User: What chemical problem does this site on a Myxococcales VapC family toxin, from a type II toxin-antitoxin system, pose for a minibinder?

Target: MRLLLDTCALLWFVDDADQLSATARQQLADGDNEVFVSVASYWEIVIKYHKGRLELPCEPDEWFSAAVAEDALLDVEAPDITALHRLGSPGEHKDPFDRLLIATASRLDLAIVTSDVRFAPYGVKVVW

Starting binder: GEDEDEEEIEELISELESQIPKFAKAVKKFEENEDDEELEDELLEMMAPILSNIAKLMKFAKKNGDHDALKKIVKLLQSHAFL

Co-folded model of the target and the binder:
Amino acid sequence: MRLLLDTCALLWFVDDADQLSATARQQLADGDNEVFVSVASYWEIVIKYHKGRLELPCEPDEWFSAAVAEDALLDVEAPDITALHRLGSPGEHKDPFDRLLIATASRLDLAIVTSDVRFAPYGVKVVW
Amino acid sequence: GEDEDEEEIEELISELESQIPKFAKAVKKFEENEDDEELEDELLEMMAPILSNIAKLMKFAKKNGDHDALKKIVKLLQSHAFL
Repeated sequence: MRLLLDTCALLWFVDDADQLSATARQQLADGDNEVFVSVASYWEIVIKYHKGRLELPCEPDEWFSAAVAEDALLDVEAPDITALHRLGSPGEHKDPFDRLLIATASRLDLAIVTSDVRFAPYGVKVVW
Repeated sequence: GEDEDEEEIEELISELESQIPKFAKAVKKFEENEDDEELEDELLEMMAPILSNIAKLMKFAKKNGDHDALKKIVKLLQSHAFL
């Protein structure tokens, strides 16, 4: 299975946090699965850390470089914004970083690892 | 070669240096009116080419072992980070 971590799932996975579900932990640990991280999550982390909305044990570049292997970082072509609008209602999910993750997962046929129930209405496969 | 890769990295950084301040201004505007769906769409339209350029730069940095390029991206994002 090809898995895309959302930003919260990435943070919990790296921190070995109890908030990561048993199913998500098992799927991420499964050697038959490919695990990916989007550049959108990297950018979201940098912005939130700088705004004081996210705590990290070190600077975001050091944290991300240690947490995410270079071959796990997804090589992203420009997303199709029109296709993103077709996936779901804007009224349910306003975070542009999450919307870009949804568009990426749909385009590349990835399952998103996320606790956020608002992802499934976009028609993407969710693992939690 | 190596000279061509350095030119591509410099072009990507130059594009990001133009794009990121415009995005930062748009994010600041969006934070003042978070219910504005038109601004939300504008953010997505601006993010797409920025993410593409960041991804390309990370790919070139990985290929060439150029960690300084990655640090430049973070510094650029932080210097224009939307507080």

Advisor: The site mixes greasy and charged side chains, so a binder must cover the former without stranding the latter. The starting binder's second helix lies across the target's V39, W43, P96 and L100, between target residues D75 and R99. All structures and outcomes here are computed predictions, with no binding measured. Each candidate mutates the best binder so far, the template.

User: What do L44Y and I54M do? L44 touches the target's I81, L84, P96, R99 and L100, and I54 the target's V39.

Advisor: This candidate underperforms in silico. Y44 hydrogen-bonds to target R99 but keeps only L84 among its nonpolar partners, while M54 shifts to target W43. Lost packing may contribute, though neither mutation is isolated.

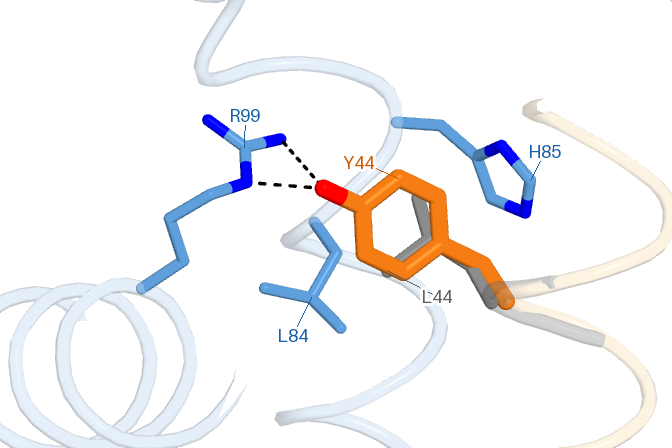
L44Y near the target's L84, H85 and R99, with the old binder overlaid on the new pose; old side chains are gray, new ones orange and target residues blue. These views use one predicted model apiece and draw its polar contacts as dashes; the text goes by what most predictions agree on, which may be fewer bonds.

User: And L44Y with L83V, where L83 only grazes target K51?

Advisor: Predicted binding is essentially unchanged. V83 makes no lasting contact, while Y44 keeps four of leucine's partners and hydrogen-bonds to target R99, so this pose seems to accommodate the ring.

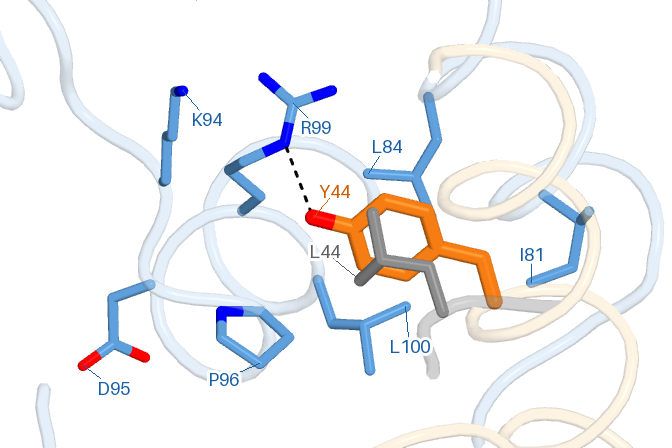
L44Y among the target's I81, L84, P96, R99 and L100.

User: What about V27M and A81G? V27 has no regular partner, and A81 brushes target H50.

Advisor: The pair outperforms the template in silico and replaces it. Neither new residue holds a target contact, so any effect is probably indirect. Elsewhere, binder K59 reaches target E70, and binder H67 hydrogen-bonds to target D61.

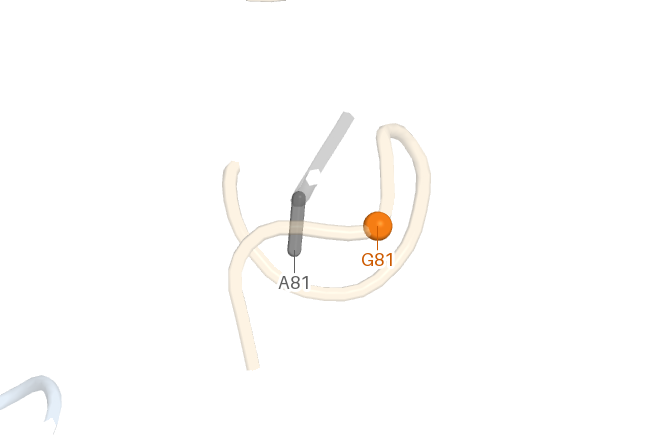
A81G, with the old binder overlaid on the new pose and no target residue near enough to draw.

User: How do A55R and K59R fare? A55 rests on target V39, and K59 on target E70.

Advisor: They are predicted to boost binding, and both carry forward into the template. Each arginine forms salt bridges with the target's E70 and D75. R55 also lies against the target's V39 and L73 and hydrogen-bonds to the backbone of E70, L73 and L74. Arginine's long reach and multiple hydrogen-bond donors likely suit this acidic patch.

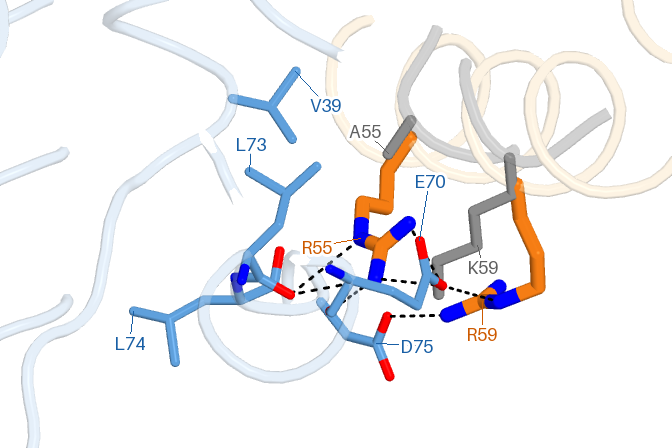
A55R and K59R with the target's V39, E70, L73, L74 and D75.

User: E45 touches target I81, and S52 target V76. What happens with E45R and S52D?

Advisor: They are predicted to destabilize the complex. Both keep their partners, but binder A48 loses target P79 and binder I54 loses target V39. Placing charged aspartate against valine may be costly.

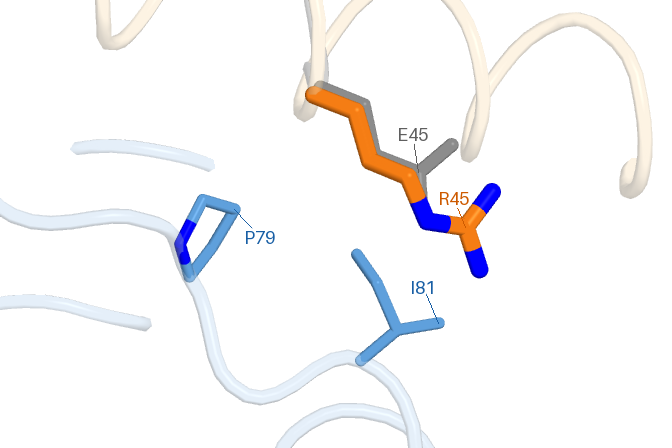
E45R beside the target's P79 and I81.

User: What about L44Y with F82Q? L44 now contacts the target's P79, I81, R99 and L100, while F82 skims the target's I47 and K51.

Advisor: Predicted binding diminishes sharply. Q82 merely grazes target K51. Y44 moves to the target's L84 and P96 and hydrogen-bonds to R99, while binder E40 and D41 lose their bonds to that arginine. Tyrosine may be displacing them.

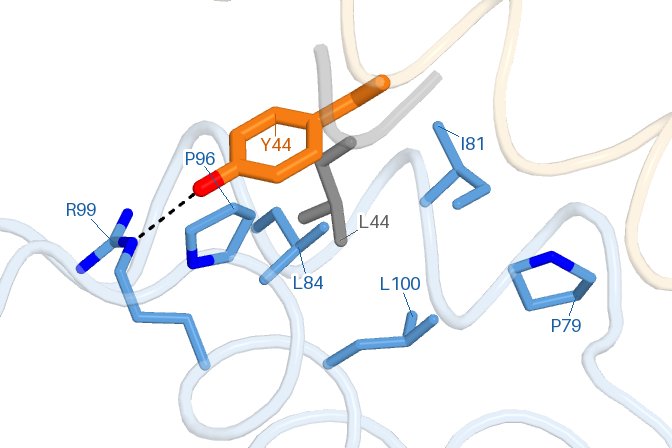
L44Y with the target's P79, I81, L84, P96, R99 and L100.

User: And L44Y with Q78I, where Q78 lightly touches target H50?

Advisor: This candidate underperforms badly in silico. I78 only skims the target's V46 and H50. Y44 again bonds to target R99 as binder E40 and D41 lose those bonds, suggesting the same disturbance.

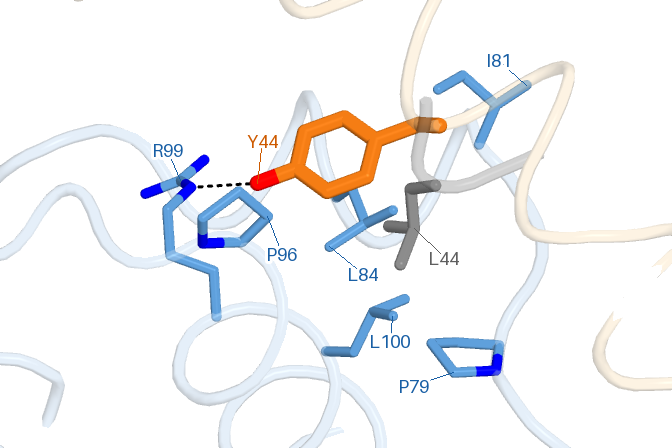
L44Y near the target's I81, L84, P96 and R99.

User: What do M27P and L51H do? M27 now touches target P96, and L51 sits among the target's V39, A40, W43, V76 and L100.

Advisor: They are predicted to destabilize the complex severely, leaving no reliable pose. Proline could disrupt the first helix, and polar histidine probably suits that greasy pocket poorly.

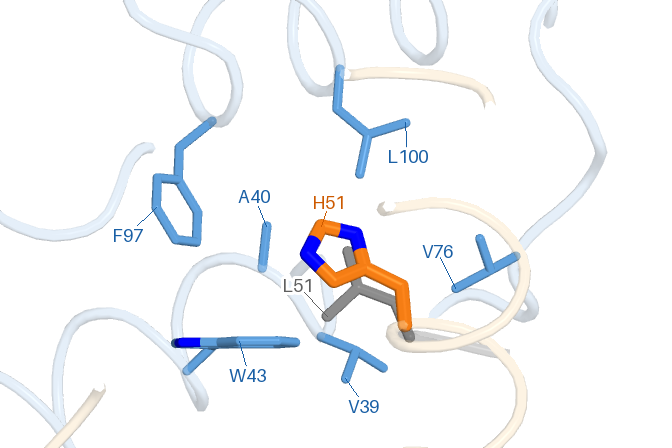
L51H overlaid on the earlier pose, near the target's V39, A40, W43, V76 and L100.

User: How about L77V and L83P? L77 leans on target W43, and L83 now covers the target's V46, I47 and H50.

Advisor: The candidate roughly ties in silico, so the template stays. V77 keeps target W43 and adds I47, perhaps offsetting the much lighter contacts of P83.

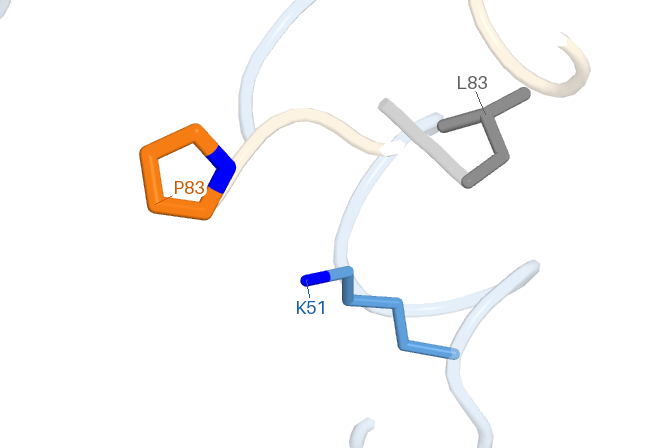
L83P near target K51, with the old binder overlaid on the new pose.

User: And E34L with L44R? E34 brushes target K94, and L44 has its partners around target R99.

Advisor: A steep drop in binding is predicted, and no dependable pose emerges. R44 would bring positive charge into a largely nonpolar spot beside target R99, a plausible cause, though E34L may contribute.

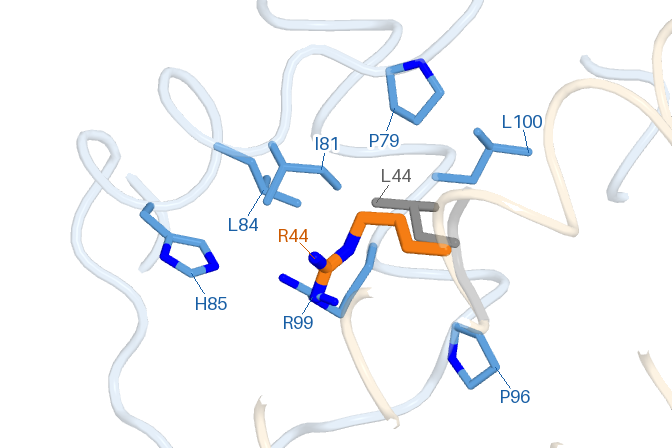
L44R overlaid on the earlier pose, near the target's P79, I81, R99 and L100.

User: What do L44Y and L83V do on this template, with L44 against target R99 and L83 against target H50?

Advisor: Here they underperform by a wide margin in silico. Y44 packs broadly and bonds to target R99, but binder E40 loses its backbone hydrogen bond there, and V83 gives up the target's V46 and I47. The once neutral pair may now have more to disrupt.

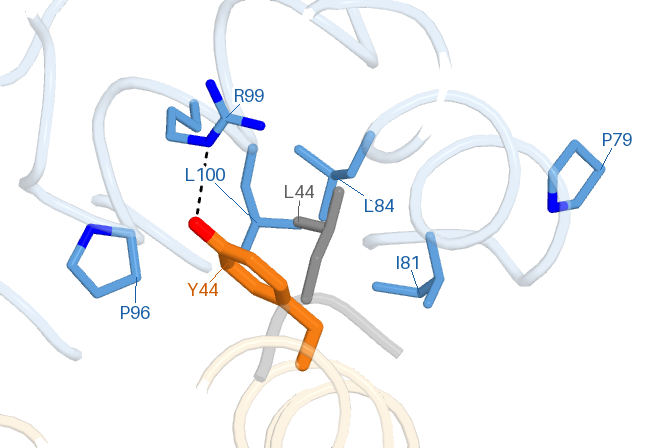
L44Y amid the target's P79, I81, L84, P96, R99 and L100.

User: What about E40K and I54L? E40 makes that backbone bond with target R99, and I54 spans the target's V39, Y42 and W43.

Advisor: The complex is predicted to be strongly destabilized. K40 hydrogen-bonds to target S89 but sits near R99, which loses its salt bridge to binder D41. L54 retains only target W43. Repulsion and poorer packing could both matter.

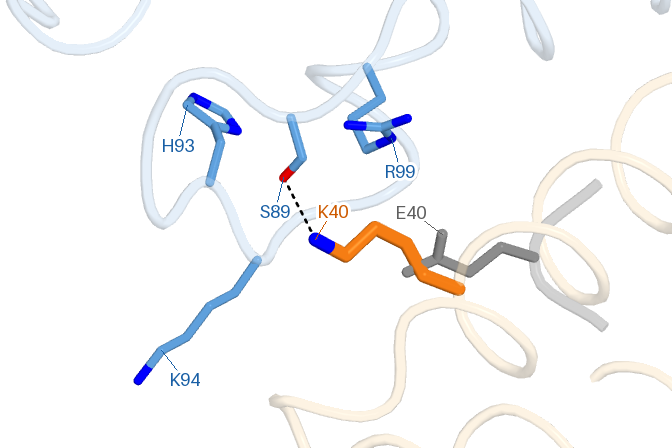
E40K near the target's S89, H93, K94 and R99.

User: How does F23Y, at a position now without a regular partner, fare alongside L77V at target W43?

Advisor: The two are predicted to diminish binding. V77 keeps target W43, while Y23 just grazes the target's W43, P96 and F97. L77V appeared in a neutral pair earlier, which tentatively implicates the tyrosine.

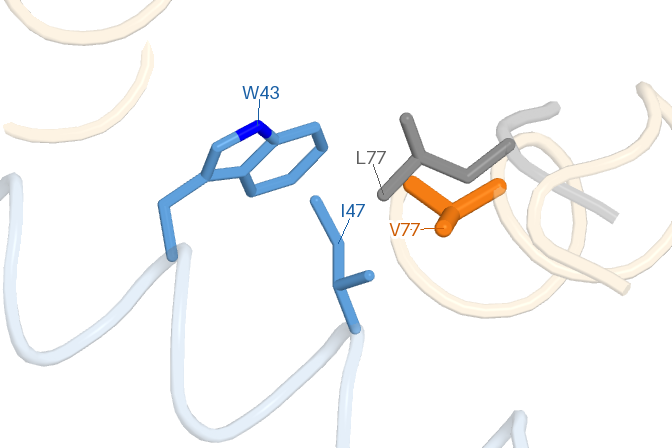
L77V beside the target's W43 and I47.

User: And L43F with A48F? L43 skims target P96, and A48 meets target P79.

Advisor: This candidate underperforms heavily in silico. F43 settles on target P96, and F48 reaches the target's V76, E77, A78 and I81, but binder M27, E40 and D41 all lose contacts. The bulky rings may shift the helix.

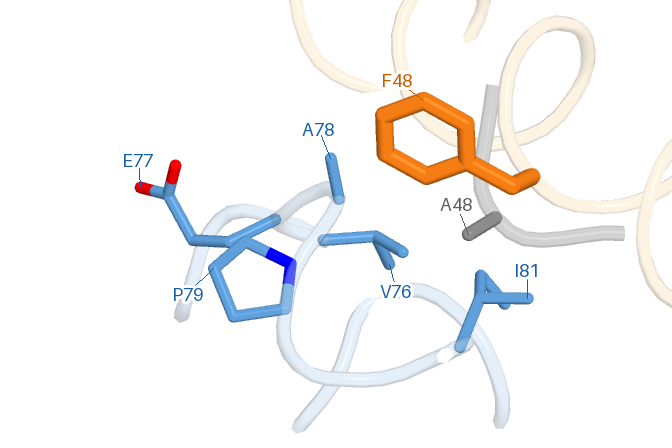
A48F along the target's V76, E77, A78, P79 and I81.

User: What of L51K and L77I, where both leucines touch target W43?

Advisor: Binding is predicted to diminish drastically, with no trustworthy pose. Burying lysine's charge in a nonpolar pocket seems a likelier cause than the conservative L77I.

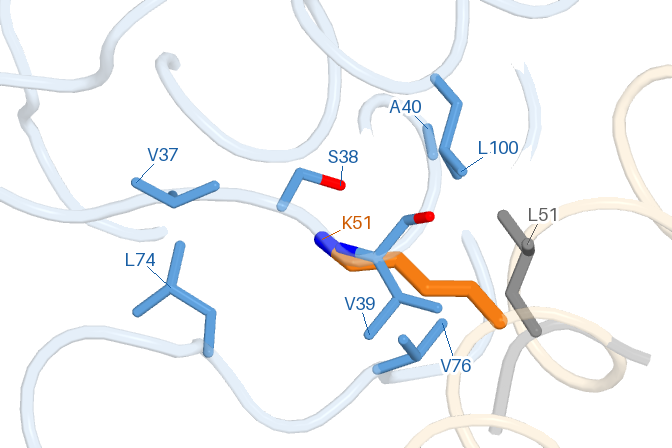
L51K overlaid on the earlier pose, near the target's V39, A40, V76 and L100.

User: And L51F with L77R at the same two positions?

Advisor: Severe destabilization is predicted, and the pose is again uncertain. Phenylalanine may be too large for the pocket, or arginine may suit the surface around target W43 poorly.

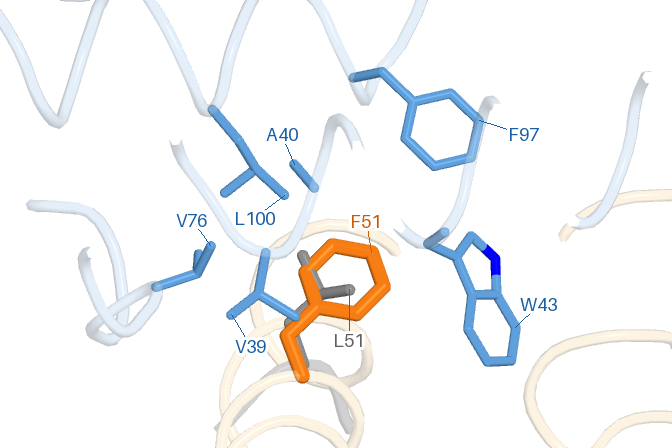
L51F with the target's V39, A40, W43, V76 and L100.

User: What about D41E and L77Y? D41 engages the target's I81, H85 and R99, and L77 the target's W43.

Advisor: Predicted binding barely moves, and the template stands. E41 keeps only the salt bridge to target R99, while Y77 spreads over the target's W43, I47 and H50, so losses and gains may cancel.

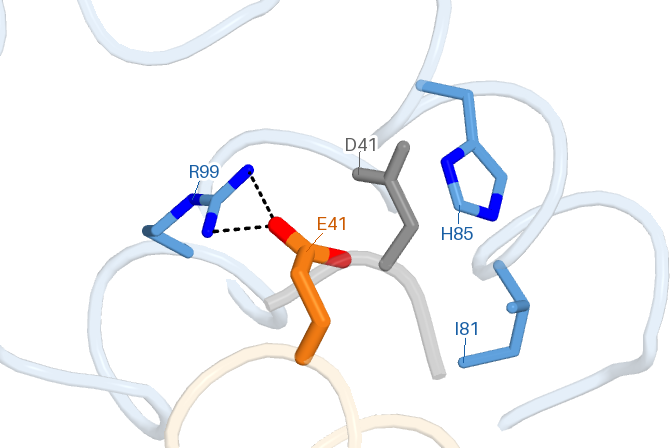
D41E near the target's I81, H85 and R99.

User: And D41Y with R55K? D41 pairs with target R99, and R55 with the target's E70 and D75.

Advisor: They underperform in silico. Y41 keeps a hydrogen bond to target H85 but cannot form a salt bridge. K55 loses both of arginine's salt bridges and bonds to the backbone of target V76. Either loss could account for the result.

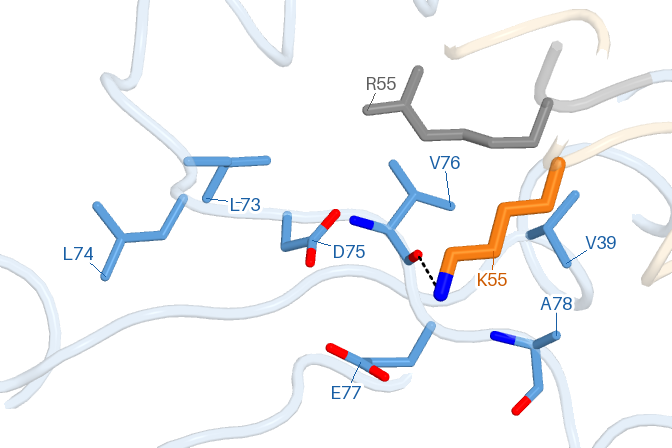
R55K near the target's V39, D75, V76 and E77.

User: Which design comes out best overall?

Advisor: The one carrying V27M, A81G, A55R and K59R. It far outperforms the starting binder in silico, with a confidently predicted interface.

Final binder: GEDEDEEEIEELISELESQIPKFAKAMKKFEENEDDEELEDELLEMMAPILSNIRKLMRFAKKNGDHDALKKIVKLLQSHGFL

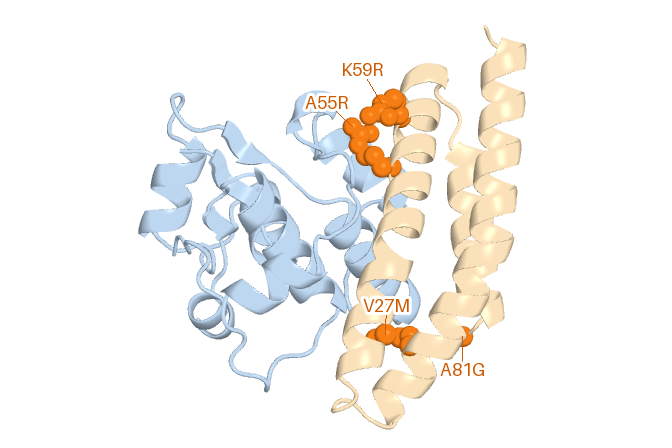
The final complex, with the target pale blue, the binder pale orange and the mutated side chains as orange spheres.

User: So what does this target want from a binder?

Advisor: The predictions favor a helix with a nonpolar center and complementary charges at either end, though paired mutations leave individual roles inferred. On the binder, they favor leucine at 51 by the target's V39 and W43, leucine at 44 by the target's I81 and L100, isoleucine at 54 and small alanine at 48. Arginines at 55 and 59 suit the target's E70 and D75, while acidic residues at 40 and 41 suit target R99. Binder position 77 appears more forgiving, accepting valine or tyrosine.

They disfavor positive charge near target R99, polar or bulky replacements for binder L51, and tyrosine at binder position 44 in the final template.